# Nanobody variants against Alistipes DNA primase

The target is DNA primase from Alistipes, or possibly a single domain of it.

Target sequence: MNILNTISIKNYLTEMNIHPVKHYGYYGMYYSPLREDRNASFKVDYTKNLWRDFGTNEGGTLIDLIMHMEHCSFHEAASKLEEKYTGM

Starting nanobody, numbered sequentially rather than by an antibody scheme: EVQLVESGGGVVQPGGSLRLSCAASGFTFDEIMMSWVRQAPGKGPEWVSSIDPDGEIKMYADSVKGRFTISRDNSKNTLYLQMNSLRPEDTALYYCAKDEFFPLEAERSSQGTLVTVSS

The predicted pose of the binder on its target:
């Protein structure tokens, strides 16, 4: 497991001012940050630290999410996280 | 022990309707997202629909939007799928899942209910 994927998806989204529409202790439902979403069909499982977009049936780790949001490579996504959370 | 028991499948003509039920026990049903998943012969599992614990957020695969309706009755620990305007490509084994179904890993703990759409 890449250590950068242990960084909380919840906290990452919160720092981007993206908040759940509904919150249940172990997961939250969001409007998808990857598309125009009118049905809150983006789930973040806080225990597993994984996401799923039910509208596209895509999902994965935080690095995968950044790759989709920024339309960038794995290395570019990892670099963005490393720059943001250096010192770990 | 988590138990999920599906029923309501059968043979139906194209354009017909079926209502599937999933009886749940062994967990706190009203706190858990529930999903329907189907598996056609010779294919991998395909997510169909999900519903949040209180039934306010409902999600559907594009292939079933407008035709299928997910619902739940938390007082009966039961999940439902109303399937209308059925097509031959809806033919599959349907099963319910606790939480969402992730594409990479799904552990089915139930036998499912078979839906066959055939003229």
């Amino acid at each position: 497991m890449n250590i950068l994927n242990t960084i909380s998806i919840k906290n990452y989204l919160t720092e981007m001012n993206i908040h759940p529409v509904k919150h249940y202790g172990y997961y939250g439902m969001y409007y998808s940050p990857l598309r125009e979403d009118r049905n809150a069909s983006f789930k973040v499982d806080y225990t597993k630290n994984l996401w799923r977009d039910f509208g596209t049936n895509e999902g994965g780790t935080l690095i995968d999410l950044i790759m989709h949001m920024e339309h960038c490579s794995f290395h570019e996504a990892a670099s963005k996280l490393e720059e943001k959370y250096t010192g770990m | 022990e988590v138990q999920l028991v599906e029923s309501g499948g059968g043979v139906v003509q194209p354009g017909g309707s079926l209502r599937l039920s999933c009886a749940a026990s062994g967990f706190t049903f009203d706190e858990i997202m529930m999903s329907w998943v189907r598996q056609a012969p010779g294919k991998g599992p395909e997510w169909v629909s999900s519903i949040d614990p209180d039934g306010e957020i409902k999600m559907y695969a594009d292939s079933v939007k407008g035709r299928f309706t997910i619902s739940r009755d938390n007082s009966k620990n039961t999940l439902y799928l109303q399937m209308n305007s059925l097509r031959p490509e809806d033919t599959a084994l349907y099963y319910c899942a606790k939480d969402e179904f992730f594409p990479l890993e799904a552990e089915r703990s139930s036998q499912g209910t078979l839906v066959t759409v055939s003229s």

All structures and effects on binding below are a model's predictions, presumably reasonable but not measured.

## Round 1: P53G

In terms of predicted binding, P53G is a large improvement over the starting design. The proline rests against the target's Y24 and Y27, whereas glycine hydrogen-bonds to both through its backbone. Its binder neighbours gain backbone hydrogen bonds too, E31 with Y27 and D54 with Y24. Removing the proline ring frees a backbone NH and probably lets the loop settle closer to the tyrosines. This variant becomes the reference, the design that further changes are built on and compared with.

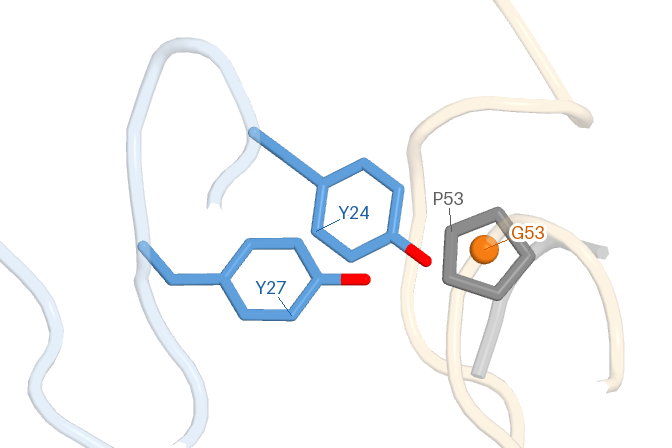
P53G, with the old residue in gray, the new one in orange and the target's Y24 and Y27 in blue. Each close-up shows one of several predicted models, with close polar atoms joined by dashes; the text counts only contacts that most of the models share.

## Round 2: G53A+E100I

When you put G53A+E100I into the binder, predicted affinity falls. Alanine keeps the backbone hydrogen bond to the target's Y27 but loses the one to Y24, and those just gained by binder E31 and D54 disappear. Isoleucine gives up E100's salt bridge to the target's K43 and only grazes that surface. Either loss could explain the drop, and neither change is kept.

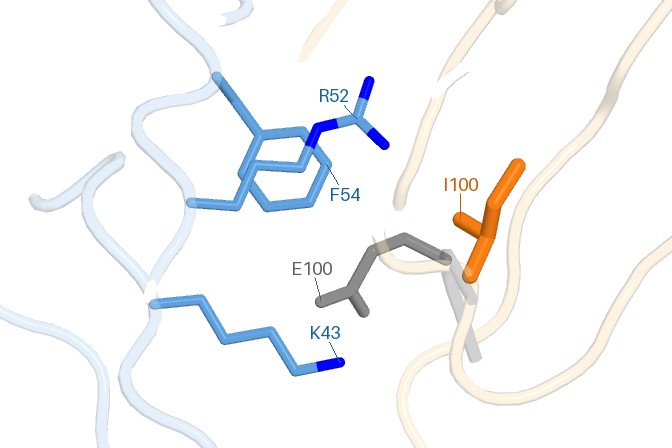
E100I beside the target's K43, R52 and F54.

## Round 3: D54V+M59I

Modelled affinity after D54V+M59I stands far below that of the reference. Valine cannot reproduce D54's salt bridge to the target's K22 or its side-chain hydrogen bond to Y24, and binder D52 loses its own bridge to K22. Isoleucine at 59 exchanges the target's M29 for N39. The lost charge pairing is a likely cause, though the changes are not tested separately.

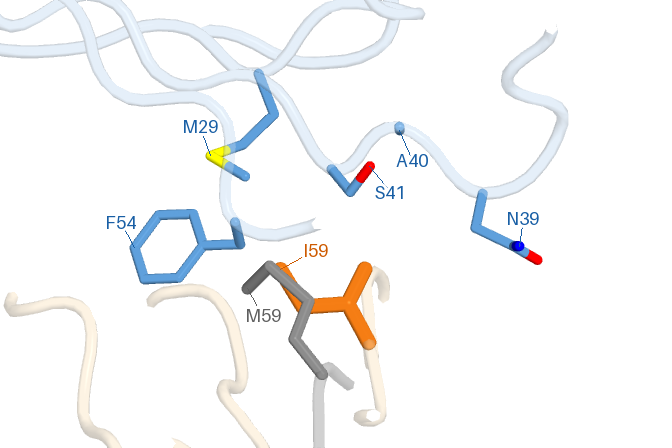
M59I among the target's M29, N39, A40, S41 and F54.

## Round 4: D52S+D99T

All told, the D52S+D99T variant is predicted to bind much more weakly. Serine still touches the target's Y24, but without D52's hydrogen bond to it or the salt bridge to K22. Binder G53 and D54 also lose their backbone bonds to Y24. At 99, a salt bridge to the target's K43 gives way to a backbone hydrogen bond and contact with F54, apparently too little compensation.

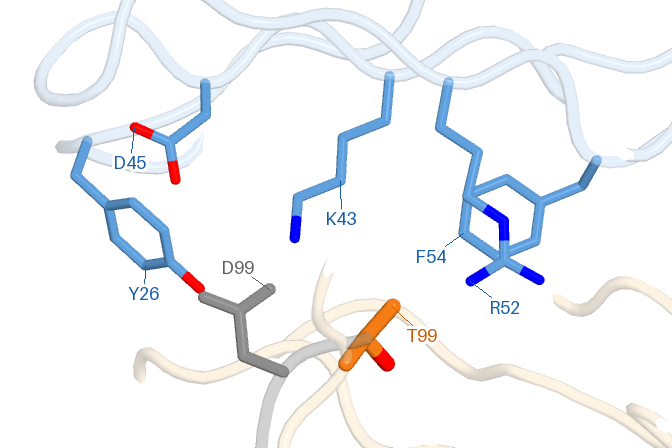
D99T with the target's Y26, K43, D45, R52 and F54.

## Round 5: I57W+M59H

Binding after I57W+M59H is sharply reduced, going by the prediction. Tryptophan leaves the target's K22 and hydrogen-bonds to the backbone of N39 and A40. Histidine bonds to the backbone of target F54 but gives up methionine's contacts with M29 and S41. Binder E31 also loses its bond to the target's Y27. Despite the new hydrogen bonds, these rigid rings may fit less well than the aliphatic pair.

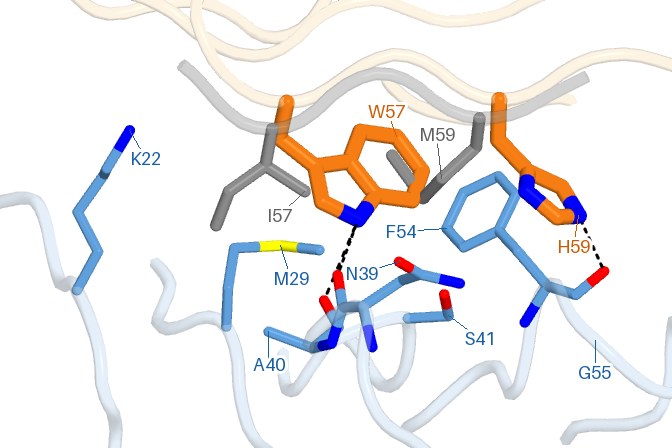
I57W+M59H near the target's K22, M29, N39, A40, S41 and F54.

## Round 6: M59T+E100Y

For computed binding, M59T+E100Y is a step backward from the reference. The shorter threonine still meets the target's S41 and F54 but no longer reaches M29. Tyrosine at 100 forfeits the salt bridge to target K43 and makes only glancing contact. Binder F101 picks up the target's D45 and W51, which does not seem to cover the losses.

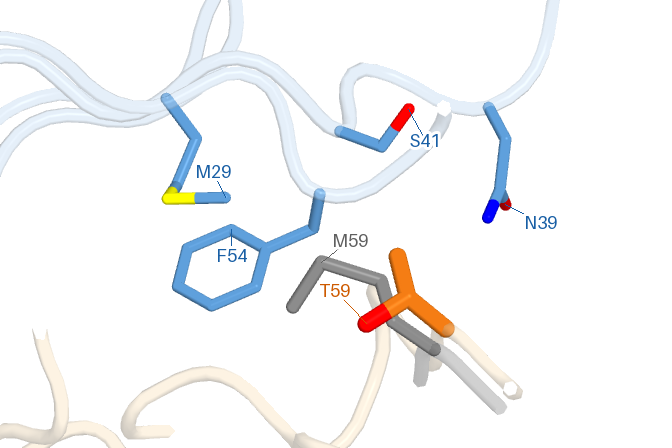
M59T alongside the target's M29, N39, S41 and F54.

## Round 7: S50T+E56V

With S50T+E56V in the binder, expected affinity drops. Threonine makes fuller contact with the target's F54 than serine does. Valine, however, removes E56's salt bridge to target K22, and binder I57 slips away from target A40. The missing charge plausibly outweighs the extra packing, and the P53G design remains the reference.

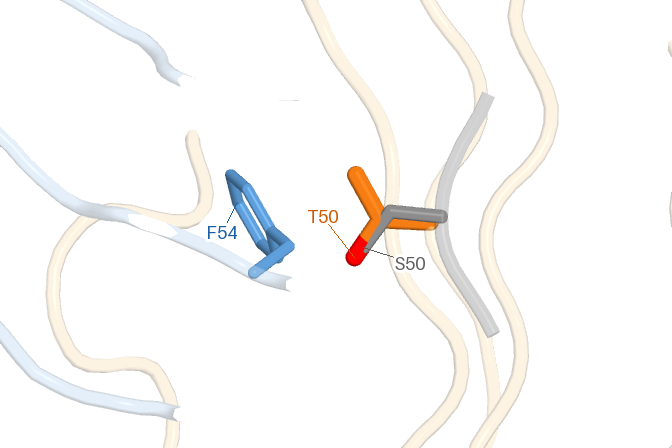
S50T next to the target's F54.

## Round 8: E100D+F101V

Predicted affinity after E100D+F101V stands above that of the reference. Aspartate preserves the salt bridge to the target's K43 and the contact with F54, while replacing packing against R52 with a backbone hydrogen bond. Position 101 hardly meets the target before or after, and binder F102 gains contact with target G59. The shorter acid may fit more neatly, but the credit belongs to the pair, and both changes enter the reference.

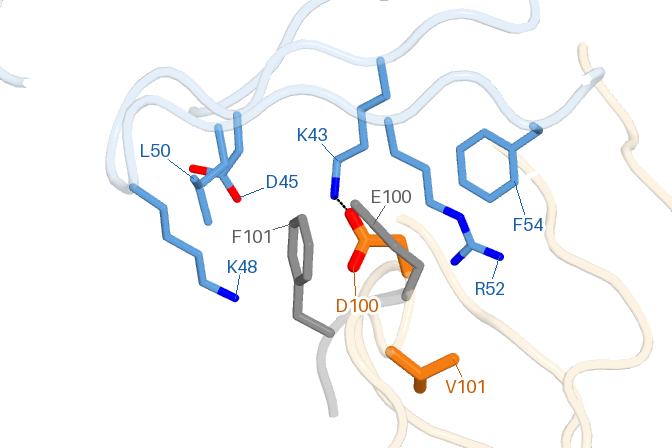
E100D+F101V with target residues including K43, R52 and F54.

## Round 9: D100I+F102Q

Overall, the D100I+F102Q variant binds more weakly in the model. Isoleucine has only a backbone hydrogen bond to the target's K43 where aspartate has a salt bridge. Glutamine touches target L50 instead of R52 and G59, and binder V101 now reaches target D45, L50 and W51. As in round 6, new contacts along this loop do not appear to replace those given up.

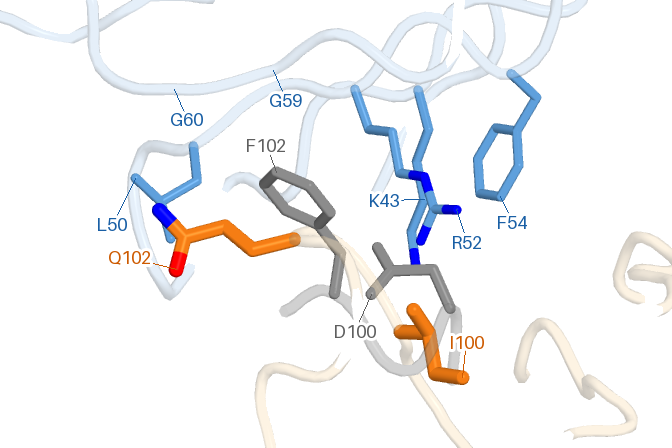
D100I+F102Q near the target's K43, L50, R52, F54 and G59.

## Round 10: D52E

Binding after D52E is about unchanged, as far as the prediction can tell. Glutamate keeps the hydrogen bond to the target's Y24 and lies against K22 and M29, although the salt bridge to K22 goes, as does binder G53's bond to Y24. The added packing may balance those losses. The reference keeps D52.

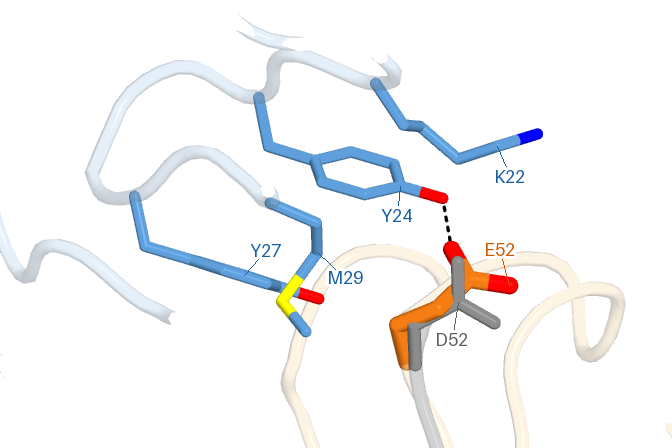
D52E among the target's K22, Y24, Y27 and M29.

## Round 11: M33F+E56D

In terms of modelled binding, M33F+E56D improves on the reference. Like methionine, phenylalanine sits among the target's Y27, M29, K43 and F54, and it adds a backbone hydrogen bond to Y27 beside the existing one to Y26. A flat ring plausibly suits this partly aromatic patch of strands. Aspartate at 56 keeps the salt bridge to target K22 and also nestles against it. Binder D100 loses its backbone bond to target R52, but the pair comes out ahead and joins the reference.

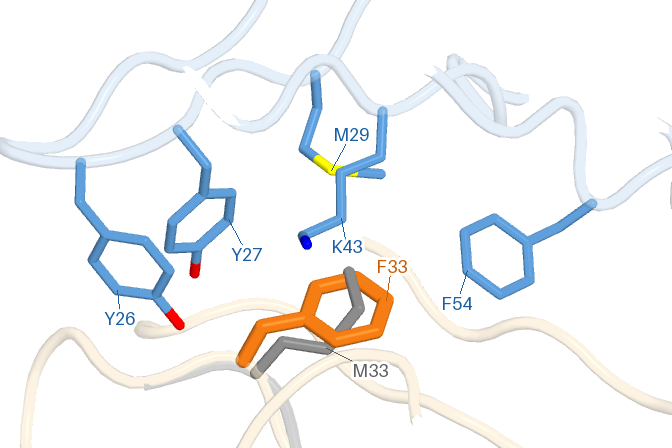
M33F with the target's Y26, Y27, M29, K43 and F54.

## Round 12: D52M+D99S

Put D52M+D99S into the binder and computed affinity falls steeply. Methionine spreads across the target's K22, Y24, Y27 and M29 but lacks aspartate's salt bridge and hydrogen bond. Binder E31 and G53 lose backbone bonds to the tyrosines as well, and serine at 99 leaves target Y26. Read with rounds 4 and 10, this suggests that an acid at 52 helps organize the loop, although both large drops also involve position 99.

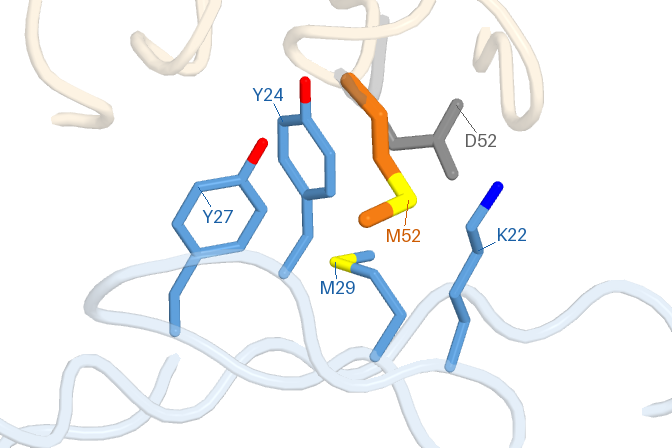
D52M beside the target's K22, Y24, Y27 and M29.

## Round 13: F33M+D56I

Expected affinity after F33M+D56I sits below that of the reference. Returning to methionine preserves the packing partners at 33 but drops the backbone hydrogen bond to the target's Y27. Isoleucine at 56 has no charge to offer target K22 and only brushes it. This echoes round 7, though the reversal at 33 may share the blame.

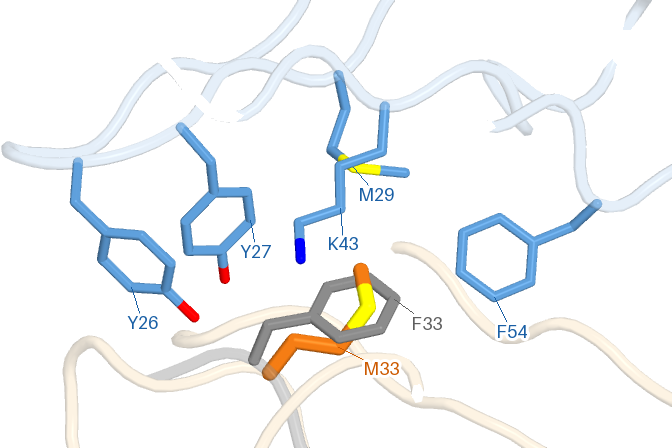
F33M among the target's Y26, Y27, M29, K43 and F54.

## Round 14: F33M+G53A

Taken together, F33M+G53A is predicted to weaken binding greatly. Position 33 again loses its backbone bond to the target's Y27. With alanine at 53, the backbone bonds from binder 53 and 54 to target Y24 vanish, along with E31's to Y27. The methyl group seems to wedge the loop away from the tyrosines, and contacts regained elsewhere do not rescue it.

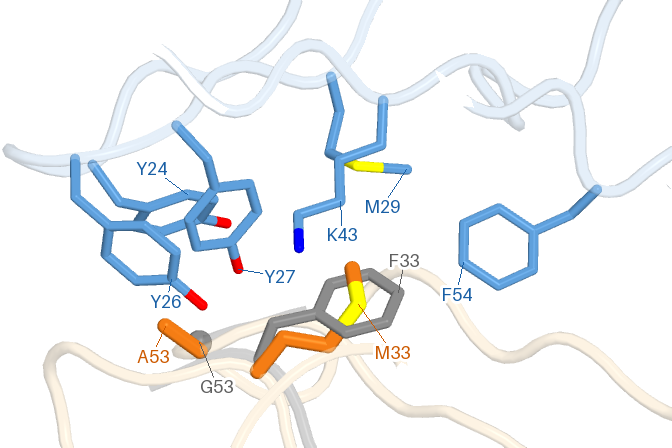
F33M+G53A with the target's Y24, Y26, Y27, M29, K43 and F54.

## Round 15: D99W

Binding after D99W is reduced, according to the model. Aspartate touches the target's Y26 but lies near the like-charged D45, so replacing it could in principle relieve repulsion. Tryptophan, though, finds no lasting partner, and binder D100 and F102 both lose touch with target F54. Its bulk probably disturbs the loop.

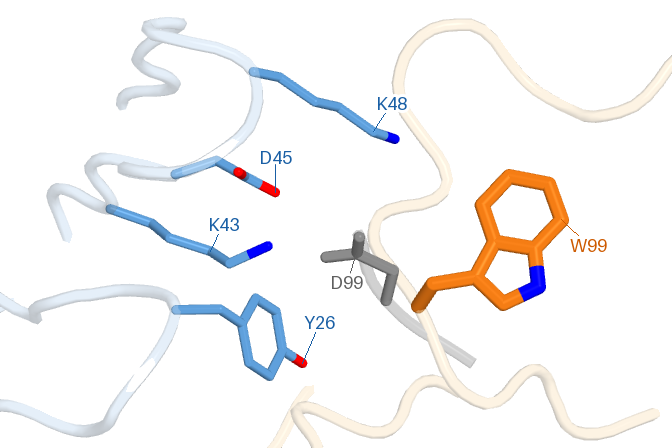
D99W near the target's Y26, K43, D45 and K48.

## Round 16: D56W+D100F

For predicted binding, D56W+D100F is a setback relative to the reference. Both rings find a surface, tryptophan on the target's V21 and K22, and phenylalanine on its R52 and F54. But the replaced aspartates' salt bridges to K22 and K43 are gone, as is binder D52's to K22. Nonpolar contact looks like a poor substitute for charge pairing at these lysines.

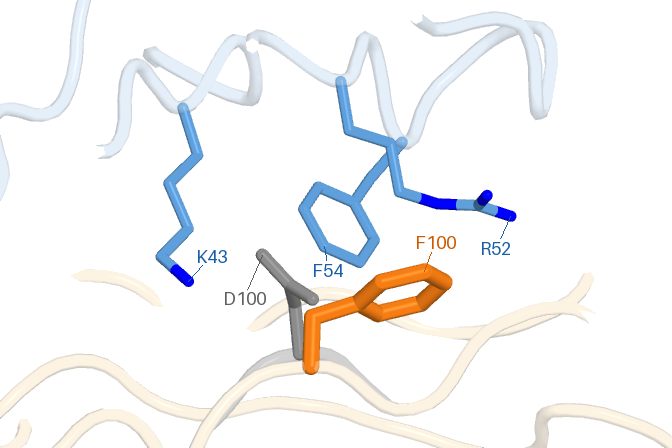
D100F beside the target's K43, R52 and F54.

## Round 17: I32Y

When I32Y goes into the binder, modelled affinity roughly holds. Isoleucine and tyrosine both lean on the target's Y26, in a loop, and the other contacts stay as they are. The larger ring apparently adds little, so the reference keeps I32.

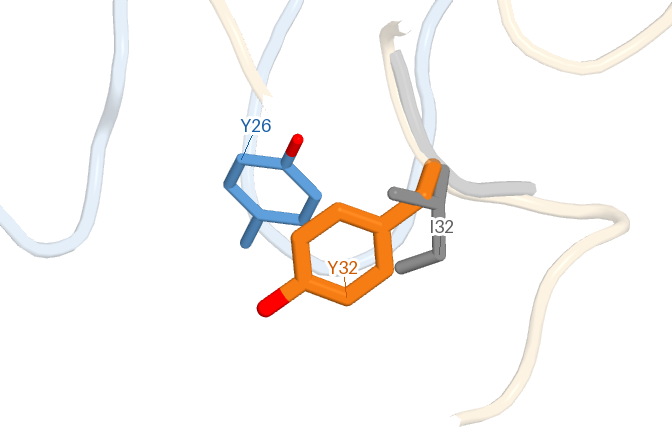
I32Y next to the target's Y26.

## Round 18: G53A+D100E

Computed affinity after G53A+D100E is lower than that of the reference. Alanine comes with the same loss of backbone bonds to the target's Y24 and Y27 as before. Glutamate retains the salt bridge to target K43 and gains contact with R52, but brings its charge close to D45. Crowding at 53 and repulsion at 100 could both contribute.

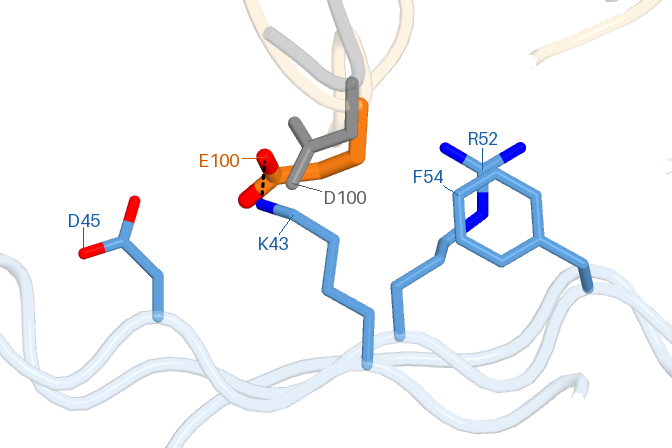
D100E with the target's K43, D45, R52 and F54.

## The final design: M33F+P53G+E56D+E100D+F101V

The reference from round 11 ranks highest in the series, with predicted binding far better than that of the start.

Final sequence: EVQLVESGGGVVQPGGSLRLSCAASGFTFDEIFMSWVRQAPGKGPEWVSSIDGDGDIKMYADSVKGRFTISRDNSKNTLYLQMNSLRPEDTALYYCAKDDVFPLEAERSSQGTLVTVSS

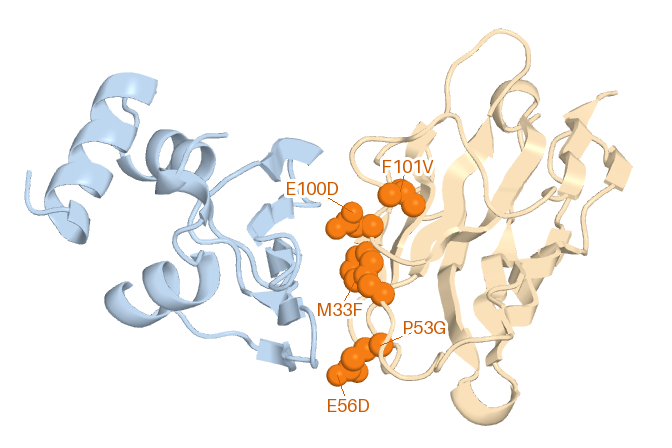
The final complex, with the target in pale blue, the binder in pale orange and the side chains that differ from the start as orange spheres.

## What this target wants from a binder

The predictions favor glycine at binder position 53, where the backbone can hydrogen-bond to the target's Y24 and Y27. This is the only gain traced to a single change. Proline fares far worse, and every variant with alanine there loses ground.

They also favor acids facing the target's lysines: D52, D54 and D56 around K22, and D100 at K43. Glutamate does about as well at 52, while the moves to aspartate at 56 and 100 each come as part of a better-ranked pair. Every variant that removes one of these charges ranks lower, though always with a second change alongside.

Between the lysines, the target's Y27, M29 and F54 appear to prefer well-fitted hydrophobic side chains, supplied by binder F33, I57 and M59, with W47 and F102 also meeting F54. Position 32 accepts isoleucine or tyrosine against target Y26.

The predictions argue against a side chain at 53, neutral replacements for the lysine-facing acids, tryptophan at 99, and rings at 57 and 59 together. Extra contact does not seem to pay when it costs the salt bridges to the lysines and the backbone hydrogen bonds to the tyrosines.